# Reading a Minibinder Interface on a MarR Family Regulator

The starting design is a 72-residue minibinder whose three helices all reach its target, a DNA-binding MarR family transcriptional regulator from Actinomycetes.

Starting design: SEEEAWLQKKASEINRDLYDLYVKQGASDEEGEQFLSFDVDTVSSFFGLSDDETEMLRKGAEEFLEELMKAR

Target: MTNAFLLAQLGAYATGRFAERIGELGLTPPLTGMLRAIAATPAMSQQELAGHLGMPPSRLVAFLDDLEGRGLIERRQNPADRRQSALYATAHGTDTLRAVGDVSRAHDEDITAPLSPAERERLAALLGRIAAHHGLTEGVHPGYRTVRH

In silico complex, binder last:
């Protein structure tokens, strides 16, 4: 059994457990990822967000409408391009991301429970080096962006 | 359509991962089947795929893995 297989196995397990936990907040992984991306980079257009997440703009429409309907994001007029709205997280969206952060910390503690604090630091450093080598965006799941090379 | 082309691209990416794992890295039949399930479920979860879209990816990946198994 290789490290590559272990990463795939643990990734699938962690993804499934995260989806269960975030579901208690009424969110799904794609809604959470979009909210996080919008909050991290205010004023993105829908087309820019689609490129960032690696999906077609048409697929984003229903998700963005859902986030807006929940009051988690808002659209503002883009002064540089009046044909496209700029996307922003609301105060409620920011508060929701804090709750997501609490879920994420609990999730990480559960996944890494058998490891000492020193081992957790070492693991994070090793995984970070591998991710950087492959050009993976920090905090964005690989499914949203494909590594070239 | 744009969405159909995108979904087909995802299907191709899953099959490439299976080929790399099964053929290039010599994974067992059981490891190939487990990886197929992991990869399909991960894509489905992160992109919010419908049940029909997920099943289409799964069926396509299963057919591809069966062909790889026959060739081994």

All structures and binding effects described here come from a prediction model, not from laboratory measurement.

In the binder's first helix, Glu2, Glu3 and Trp6 meet the target stretch from Gly54 to Arg59. In the second, Glu31, Gln34, Phe35 and Phe38 lie along the target helix bearing Phe5, Ala8, Gln9 and Ala12. Binder Phe46 and Phe47 reach the target loop spanning His141 to Tyr144, while Glu53, in the binder's third helix, forms a salt bridge with target Arg59.

Each binder mutant is made from, and compared with, the best design so far, called the incumbent.

## 1. E31M and S45W

Q: What do E31M and S45W do in the second helix?

A: They bring a predicted loss. Met31 keeps the contact with target Phe5, and Trp45 presses against target Thr15, Ala19, Pro29 and His141, where serine made little contact. However, binder Phe38 loses target Phe5 and Gln9, and binder Phe46 loses target Thr15, suggesting that the new packing unseats the old.

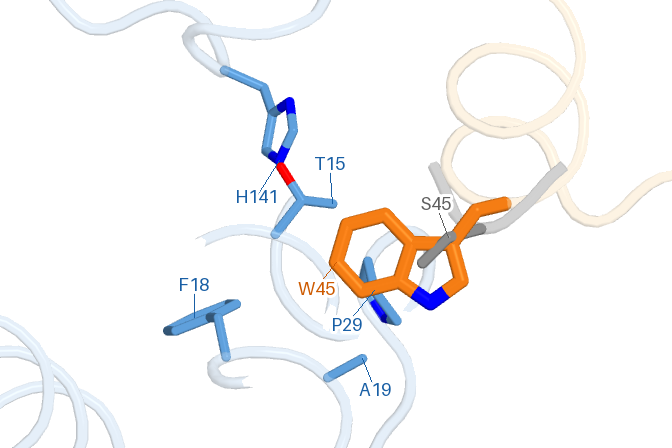
S45W beside target Thr15, Ala19, Pro29 and His141, with the old side chain gray, the new one orange and target residues blue. Throughout, dashed lines are the polar contacts of just the one model drawn; some don't hold up in repeat predictions, and the text doesn't count them.

## 2. F46T and L49D

Q: How does F46T fare with the loop mutation L49D?

A: Predicted affinity is far lower. Binder Phe46 had rested against target Thr15, His141 and Tyr144, and binder Leu49 had grazed target Arg59. Losing these hydrophobic side chains may matter, but the model cannot place the mutant reliably.

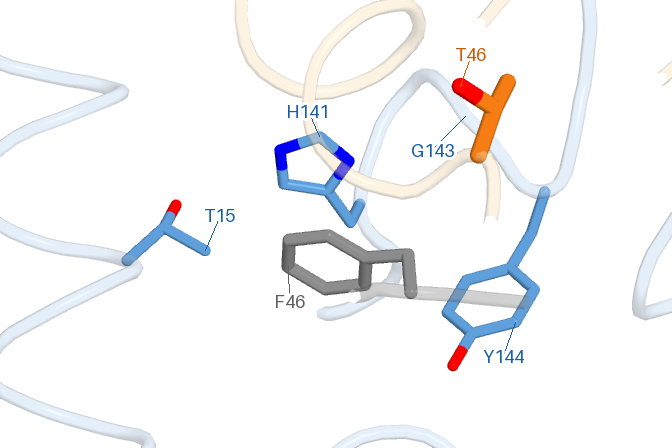
F46T overlaid on the incumbent's pose, near target Thr15, His141, Gly143 and Tyr144.

## 3. K9D and E53W

Q: What follows from K9D in the first helix and E53W in the third?

A: The mutant scores below the incumbent, and its placement is uncertain. Binder Lys9 had no stable target contact, whereas binder Glu53 paired with target Arg59. Tryptophan cannot supply that negative charge, a plausible cause, although the charge reversal at position 9 may contribute.

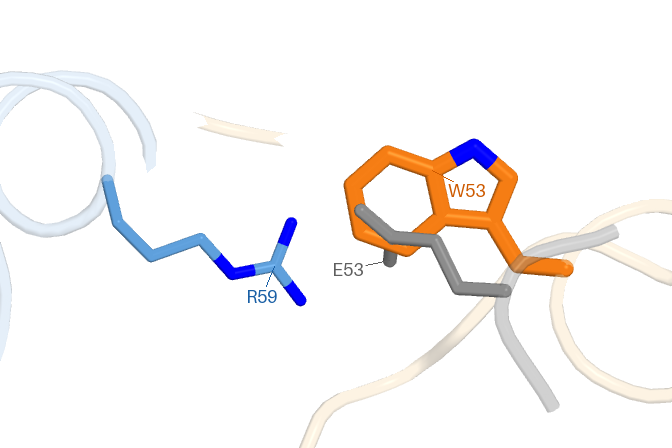
E53W beside target Arg59.

## 4. A11L

Q: Does A11L, in the first helix, make a difference?

A: It is predicted to diminish binding. Binder Ala11 has no consistent contact with the target, and the mutant has no dependable modelled position, so contacts do not explain the result.

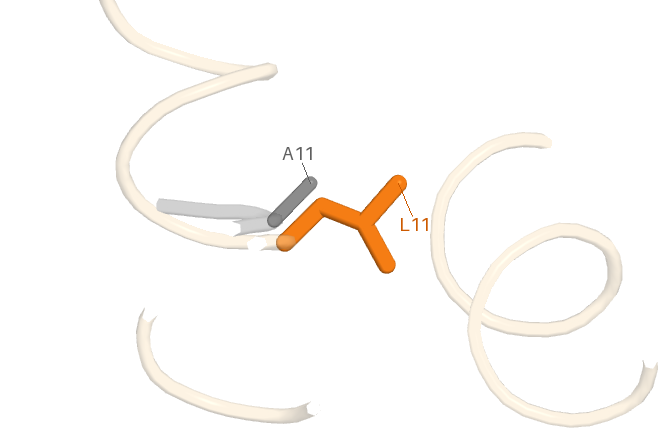
A11L, with no target residue close enough to draw.

## 5. K10R and F35V

Q: How does the model respond to K10R with F35V?

A: It finds the mutant less likely to bind and settles on no clear arrangement. Binder Lys10 had brushed target Gly54, and binder Phe35 had covered target Ala8. Valine is shorter and less suited to a helix, which may matter, but its effect is not isolated.

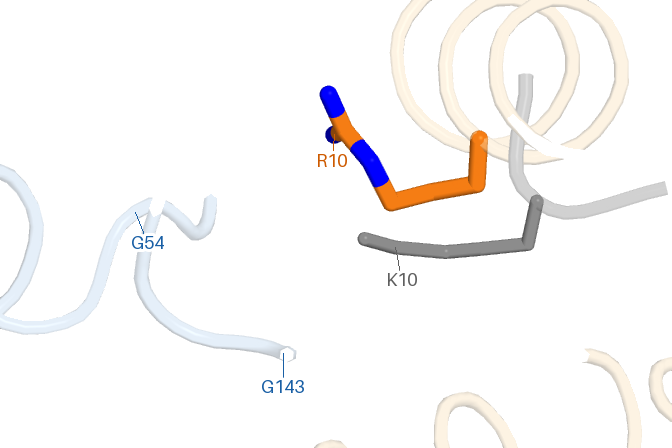
K10R near target Gly54 and Gly143.

## 6. Q8K and D51K

Q: What happens when Q8K and D51K add lysines to the first and third helices?

A: Predicted affinity is lower, and the complex is poorly defined. Neither original residue holds a lasting target contact. The binder becomes less negative, but the contacts offer no explanation.

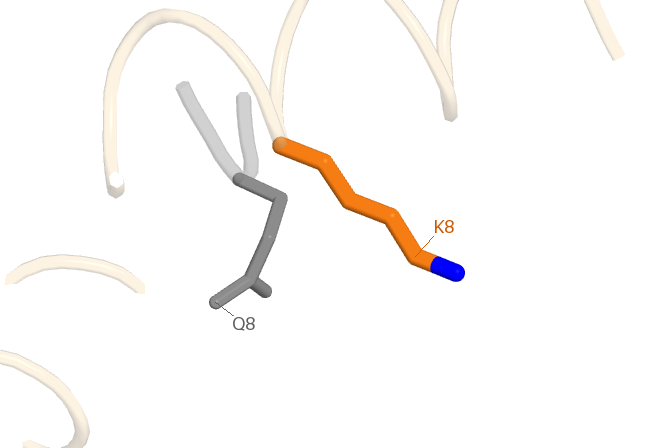
Q8K, with no target residue within drawing range.

## 7. S45I and F46N

Q: What comes of the neighbouring second-helix mutations S45I and F46N?

A: They give a large predicted gain, and both pass into the new incumbent. Ile45 nestles against target Thr15 and Pro29, which serine only skimmed. Asn46 keeps target His141 but gives up phenylalanine's contacts with target Thr15 and Tyr144. Isoleucine plausibly suits the threonine methyl and proline ring, while asparagine may fit the polar loop more easily. Neither mutation can be credited alone.

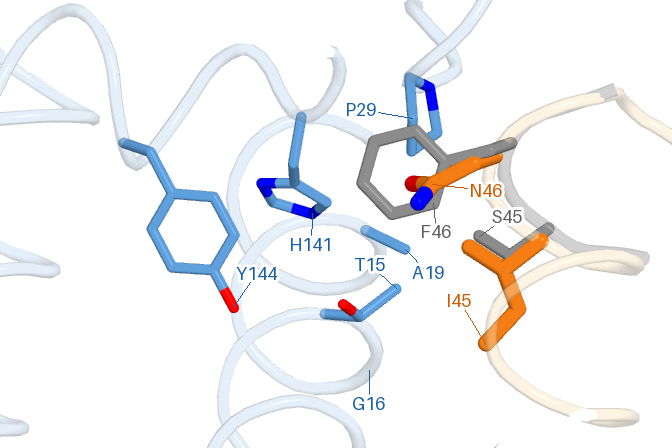
S45I and F46N among target Thr15, Ala19, Pro29, His141 and Tyr144.

## 8. E31D and E53W

Q: How does this incumbent take E31D with E53W?

A: The mutant scores far below it, with no trustworthy placement. Binder Glu31 had leaned on target Phe5, and binder Glu53 had bridged to target Arg59. As in mutant 3, removing that charge pair is a likely contributor.

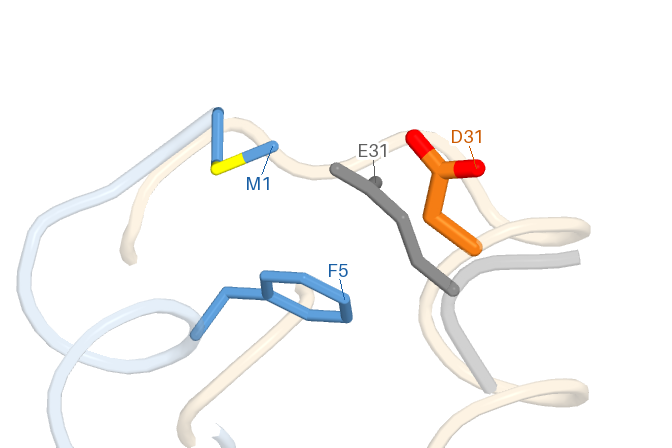
E31D superimposed on the incumbent's pose, near target Met1 and Phe5.

## 9. T42H

Q: What is the effect of T42H in the second helix?

A: It is a predicted loss. Binder Thr42 lightly touches target Ala12 and Thr15, while histidine retains only a faint contact with the latter. The larger ring apparently finds no useful packing.

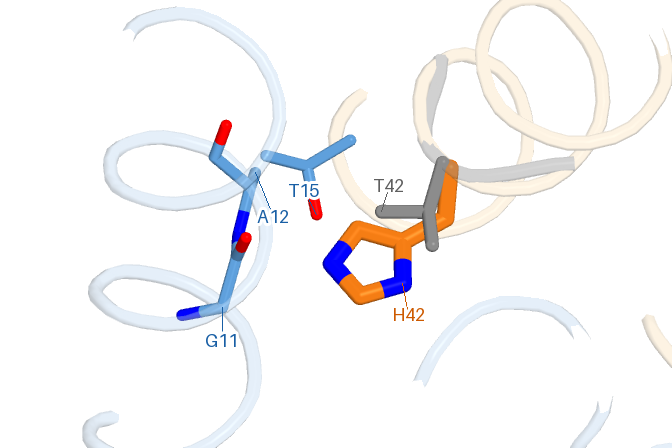
T42H facing target Gly11, Ala12 and Thr15.

## 10. Q25F and F38Y

Q: Where do Q25F in the first helix and F38Y in the second leave the design?

A: It is far less likely to bind, by the model. Binder Gln25 had been at the fringe of target Thr2 and Ala4, while binder Phe38 spanned target Phe5, Ala8, Gln9 and Ala12. The mutant's geometry is too uncertain to show which mutation is responsible.

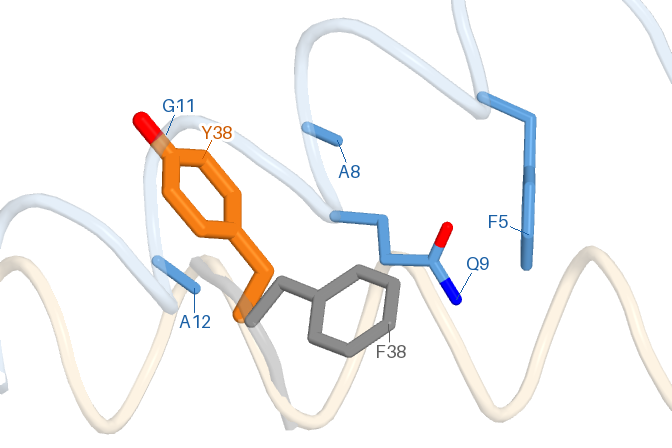
F38Y overlaid on the incumbent's pose, beside target Phe5, Ala8, Gln9 and Ala12.

## 11. Q34Y and T42L

Q: What results from enlarging two second-helix side chains with Q34Y and T42L?

A: The result is a large predicted loss. Tyr34 keeps target Phe5 and adds target Gln9, and Leu42 sits more firmly on target Thr15 than threonine did. Yet binder Phe38 loses target Phe5 and Ala8. As in mutant 1, added bulk seems to come at that ring's expense.

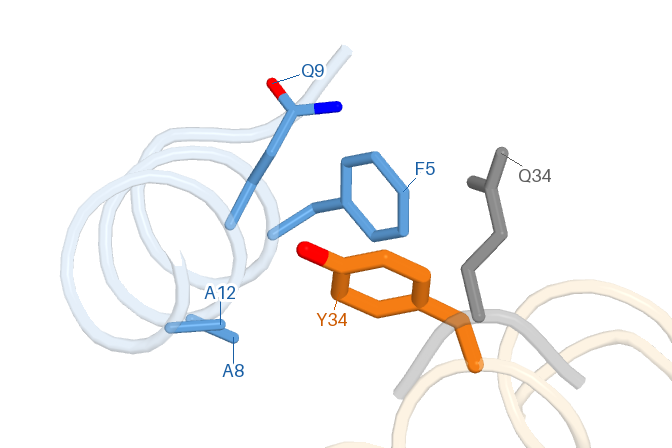
Q34Y alongside target Phe5, Ala8, Gln9 and Ala12.

## 12. E31D and L49F

Q: How does E31D do when paired with L49F in the loop?

A: Predicted affinity is lower. Asp31 still meets target Phe5, and Phe49 lies against target Arg59, which leucine hardly reached. Binder Glu3 trades its hydrogen bond to that arginine's backbone for a salt bridge, and binder Glu2 loses its hydrogen bond to target Ser58. The original bonds may be worth more than the new contacts.

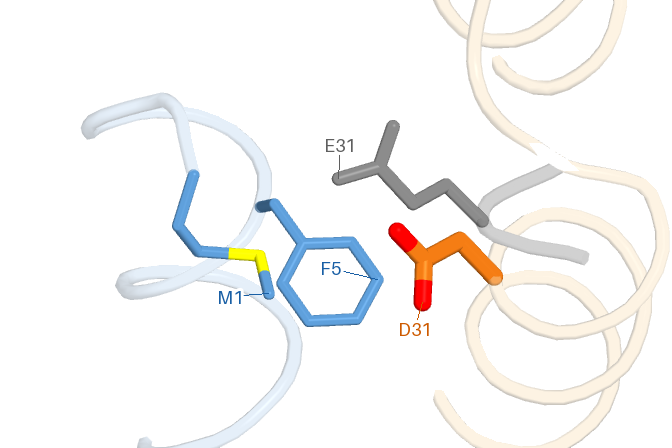
E31D next to target Met1 and Phe5.

## 13. E31L and F38H

Q: What does the model make of E31L with F38H?

A: The pair is predicted to diminish binding sharply, leaving the binder's position unresolved. Both original residues touched target Phe5. Histidine is smaller and more polar than phenylalanine and may cover this largely nonpolar patch poorly, though E31L could share the blame.

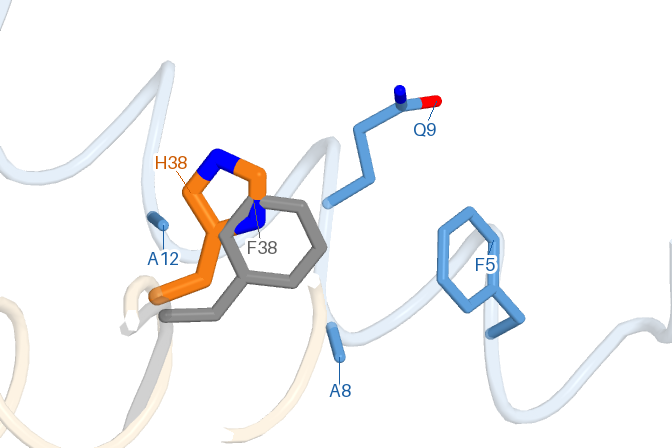
F38H laid over the incumbent's pose, with target Phe5, Ala8, Gln9 and Ala12.

## 14. W6L

Q: What does W6L do in the first helix?

A: It causes a large predicted loss, and no reliable complex emerges. Binder Trp6 had lain across target Met55, Pro56 and Arg59 while hydrogen-bonding to the backbone of target Gly54. Leucine has neither the broad ring nor its NH donor, so one or both probably help anchor this helix.

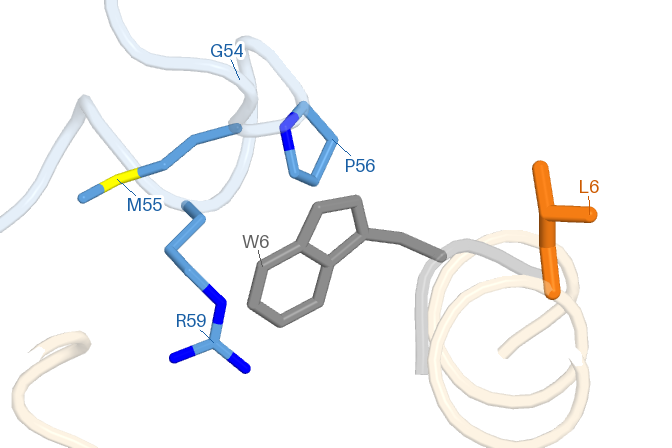
W6L superimposed on the incumbent's pose, amid target Gly54, Met55, Pro56 and Arg59.

## 15. I45M and E53W

Q: How does a mutant carrying I45M and E53W compare?

A: It scores far below the incumbent and cannot be placed with certainty. Flexible methionine replaces the branched side chain that met target Thr15 and Pro29, and the charge partner of target Arg59 disappears again. Because E53W also accompanies earlier losses, this says little about methionine itself.

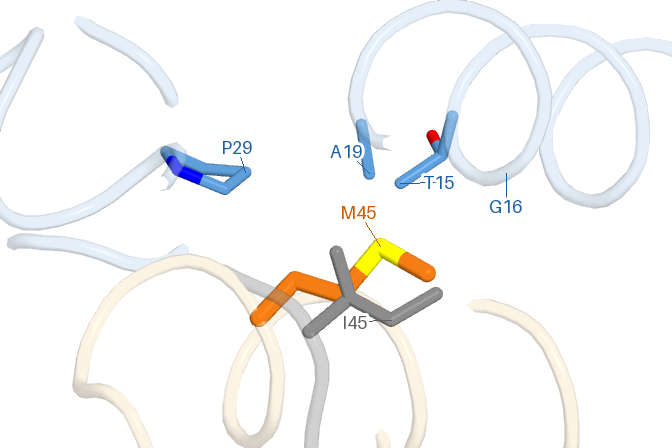
I45M near target Thr15, Gly16, Ala19 and Pro29.

## 16. Q34I

Q: What happens when Q34I makes a second-helix position hydrophobic?

A: The mutant is less likely to bind, by the model. Isoleucine touches target Phe5 as glutamine did, but binder Phe38 loses that ring. The same contact vanishes in mutant 11, hinting that glutamine better accommodates its neighbour.

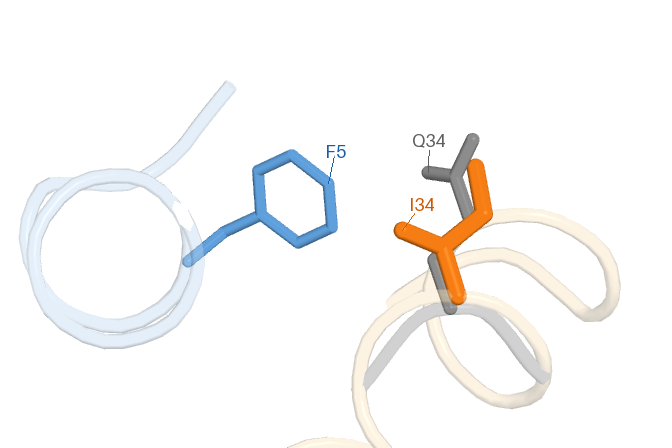
Q34I beside target Phe5.

## 17. F38K

Q: How does F38K fare alone?

A: Predicted affinity is lower. Lys38 retains target Ala12 but not target Phe5, Ala8 or Gln9, and binder Gln34 also loses target Phe5. New contacts from binder Glu3, Gln25 and Thr42, to target Arg59, Thr2 and Thr15 respectively, do not compensate. A slender, charged chain seems a poor substitute for a ring here.

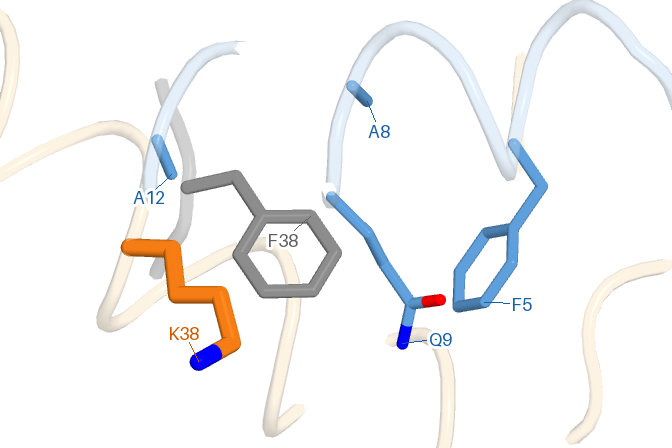
F38K opposite target Phe5, Ala8, Gln9 and Ala12.

## 18. F38Y and D41Y

Q: What follows when F38Y and D41Y place tyrosines a helical turn apart?

A: They are predicted to boost binding, and this mutant becomes the incumbent. Tyr38 preserves phenylalanine's contacts, while Tyr41 covers target Ala12 and Gly16, where aspartate had no stable partner. Such small residues plausibly leave room for a flat ring. Binder Gln25 also gains a hydrogen bond to target Thr2, and binder Phe35 reaches target Phe5. Neither mutation is isolated, and the contrast with mutant 10 suggests that the partner of F38Y matters.

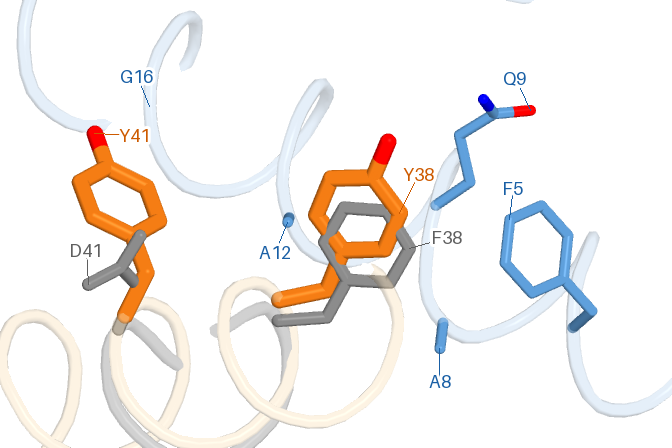
F38Y and D41Y along target Phe5, Ala8, Gln9, Ala12 and Gly16.

## 19. D39E

Q: Does lengthening a second-helix acid with D39E matter?

A: It brings a predicted gain and is carried forward. Binder Asp39 had grazed target Ala8, whereas glutamate makes no persistent target contact. Elsewhere, binder Glu3 gains a hydrogen bond to target Ser58. Local contacts do not explain the result, though glutamate's greater preference for helices may help.

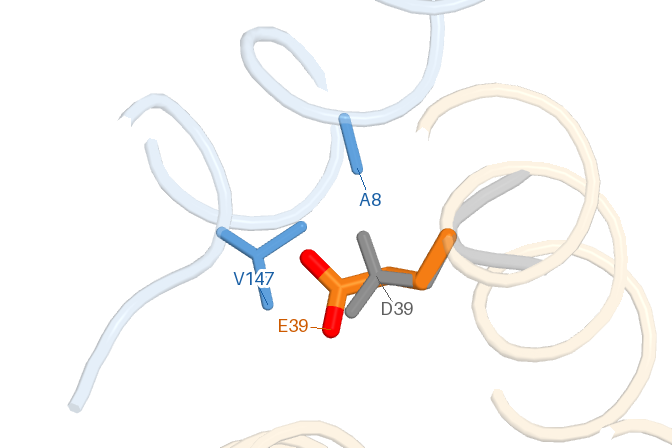
D39E with target Ala8 and Val147.

## What this target wants

Mutant 19 is the best design overall, carrying F38Y, D39E, D41Y, S45I and F46N. Its predicted affinity is far higher than the starting design's, and its interface is modelled with confidence.

Final design: SEEEAWLQKKASEINRDLYDLYVKQGASDEEGEQFLSYEVYTVSINFGLSDDETEMLRKGAEEFLEELMKAR

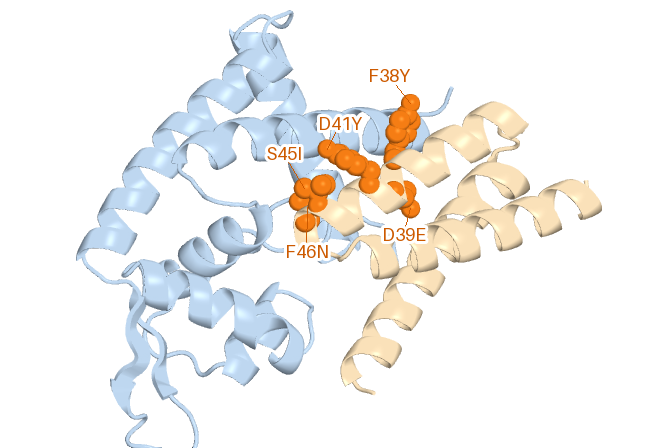
The final complex, with the target pale blue, the binder pale orange and side chains that differ from the start as orange spheres.

Around target Gly54 to Arg59, the predictions favor tryptophan at binder position 6 for packing and a backbone hydrogen bond. They also favor keeping binder Glu2 and Glu3 bonded to target Ser58, and binder Glu53 paired with target Arg59.

Along the target helix from Phe5 to Gly16, they favor aromatic side chains at binder positions 35, 38 and 41, with Tyr38 also hydrogen-bonding to target Gln9 in the final model. Binder Leu21, Glu31 and Gln34 help surround target Phe5, binder Gln25 bonds to target Thr2, and glutamate is preferred to aspartate at binder position 39.

Farther along the binder, the favored combination is branched, hydrophobic Ile45 against target Thr15 and Pro29, with polar Asn46 finally settling beside target Gly143 and Tyr144. Binder Phe47 lies against target Met55 and Tyr144.

The predictions disfavor removing the binder's rings at 6 or 38, mutants lacking the acid at 53, and the bulkier or more hydrophobic replacements tried at 11, 34 and 42. New contacts tend not to pay off in the model when they displace existing packing or hydrogen bonds.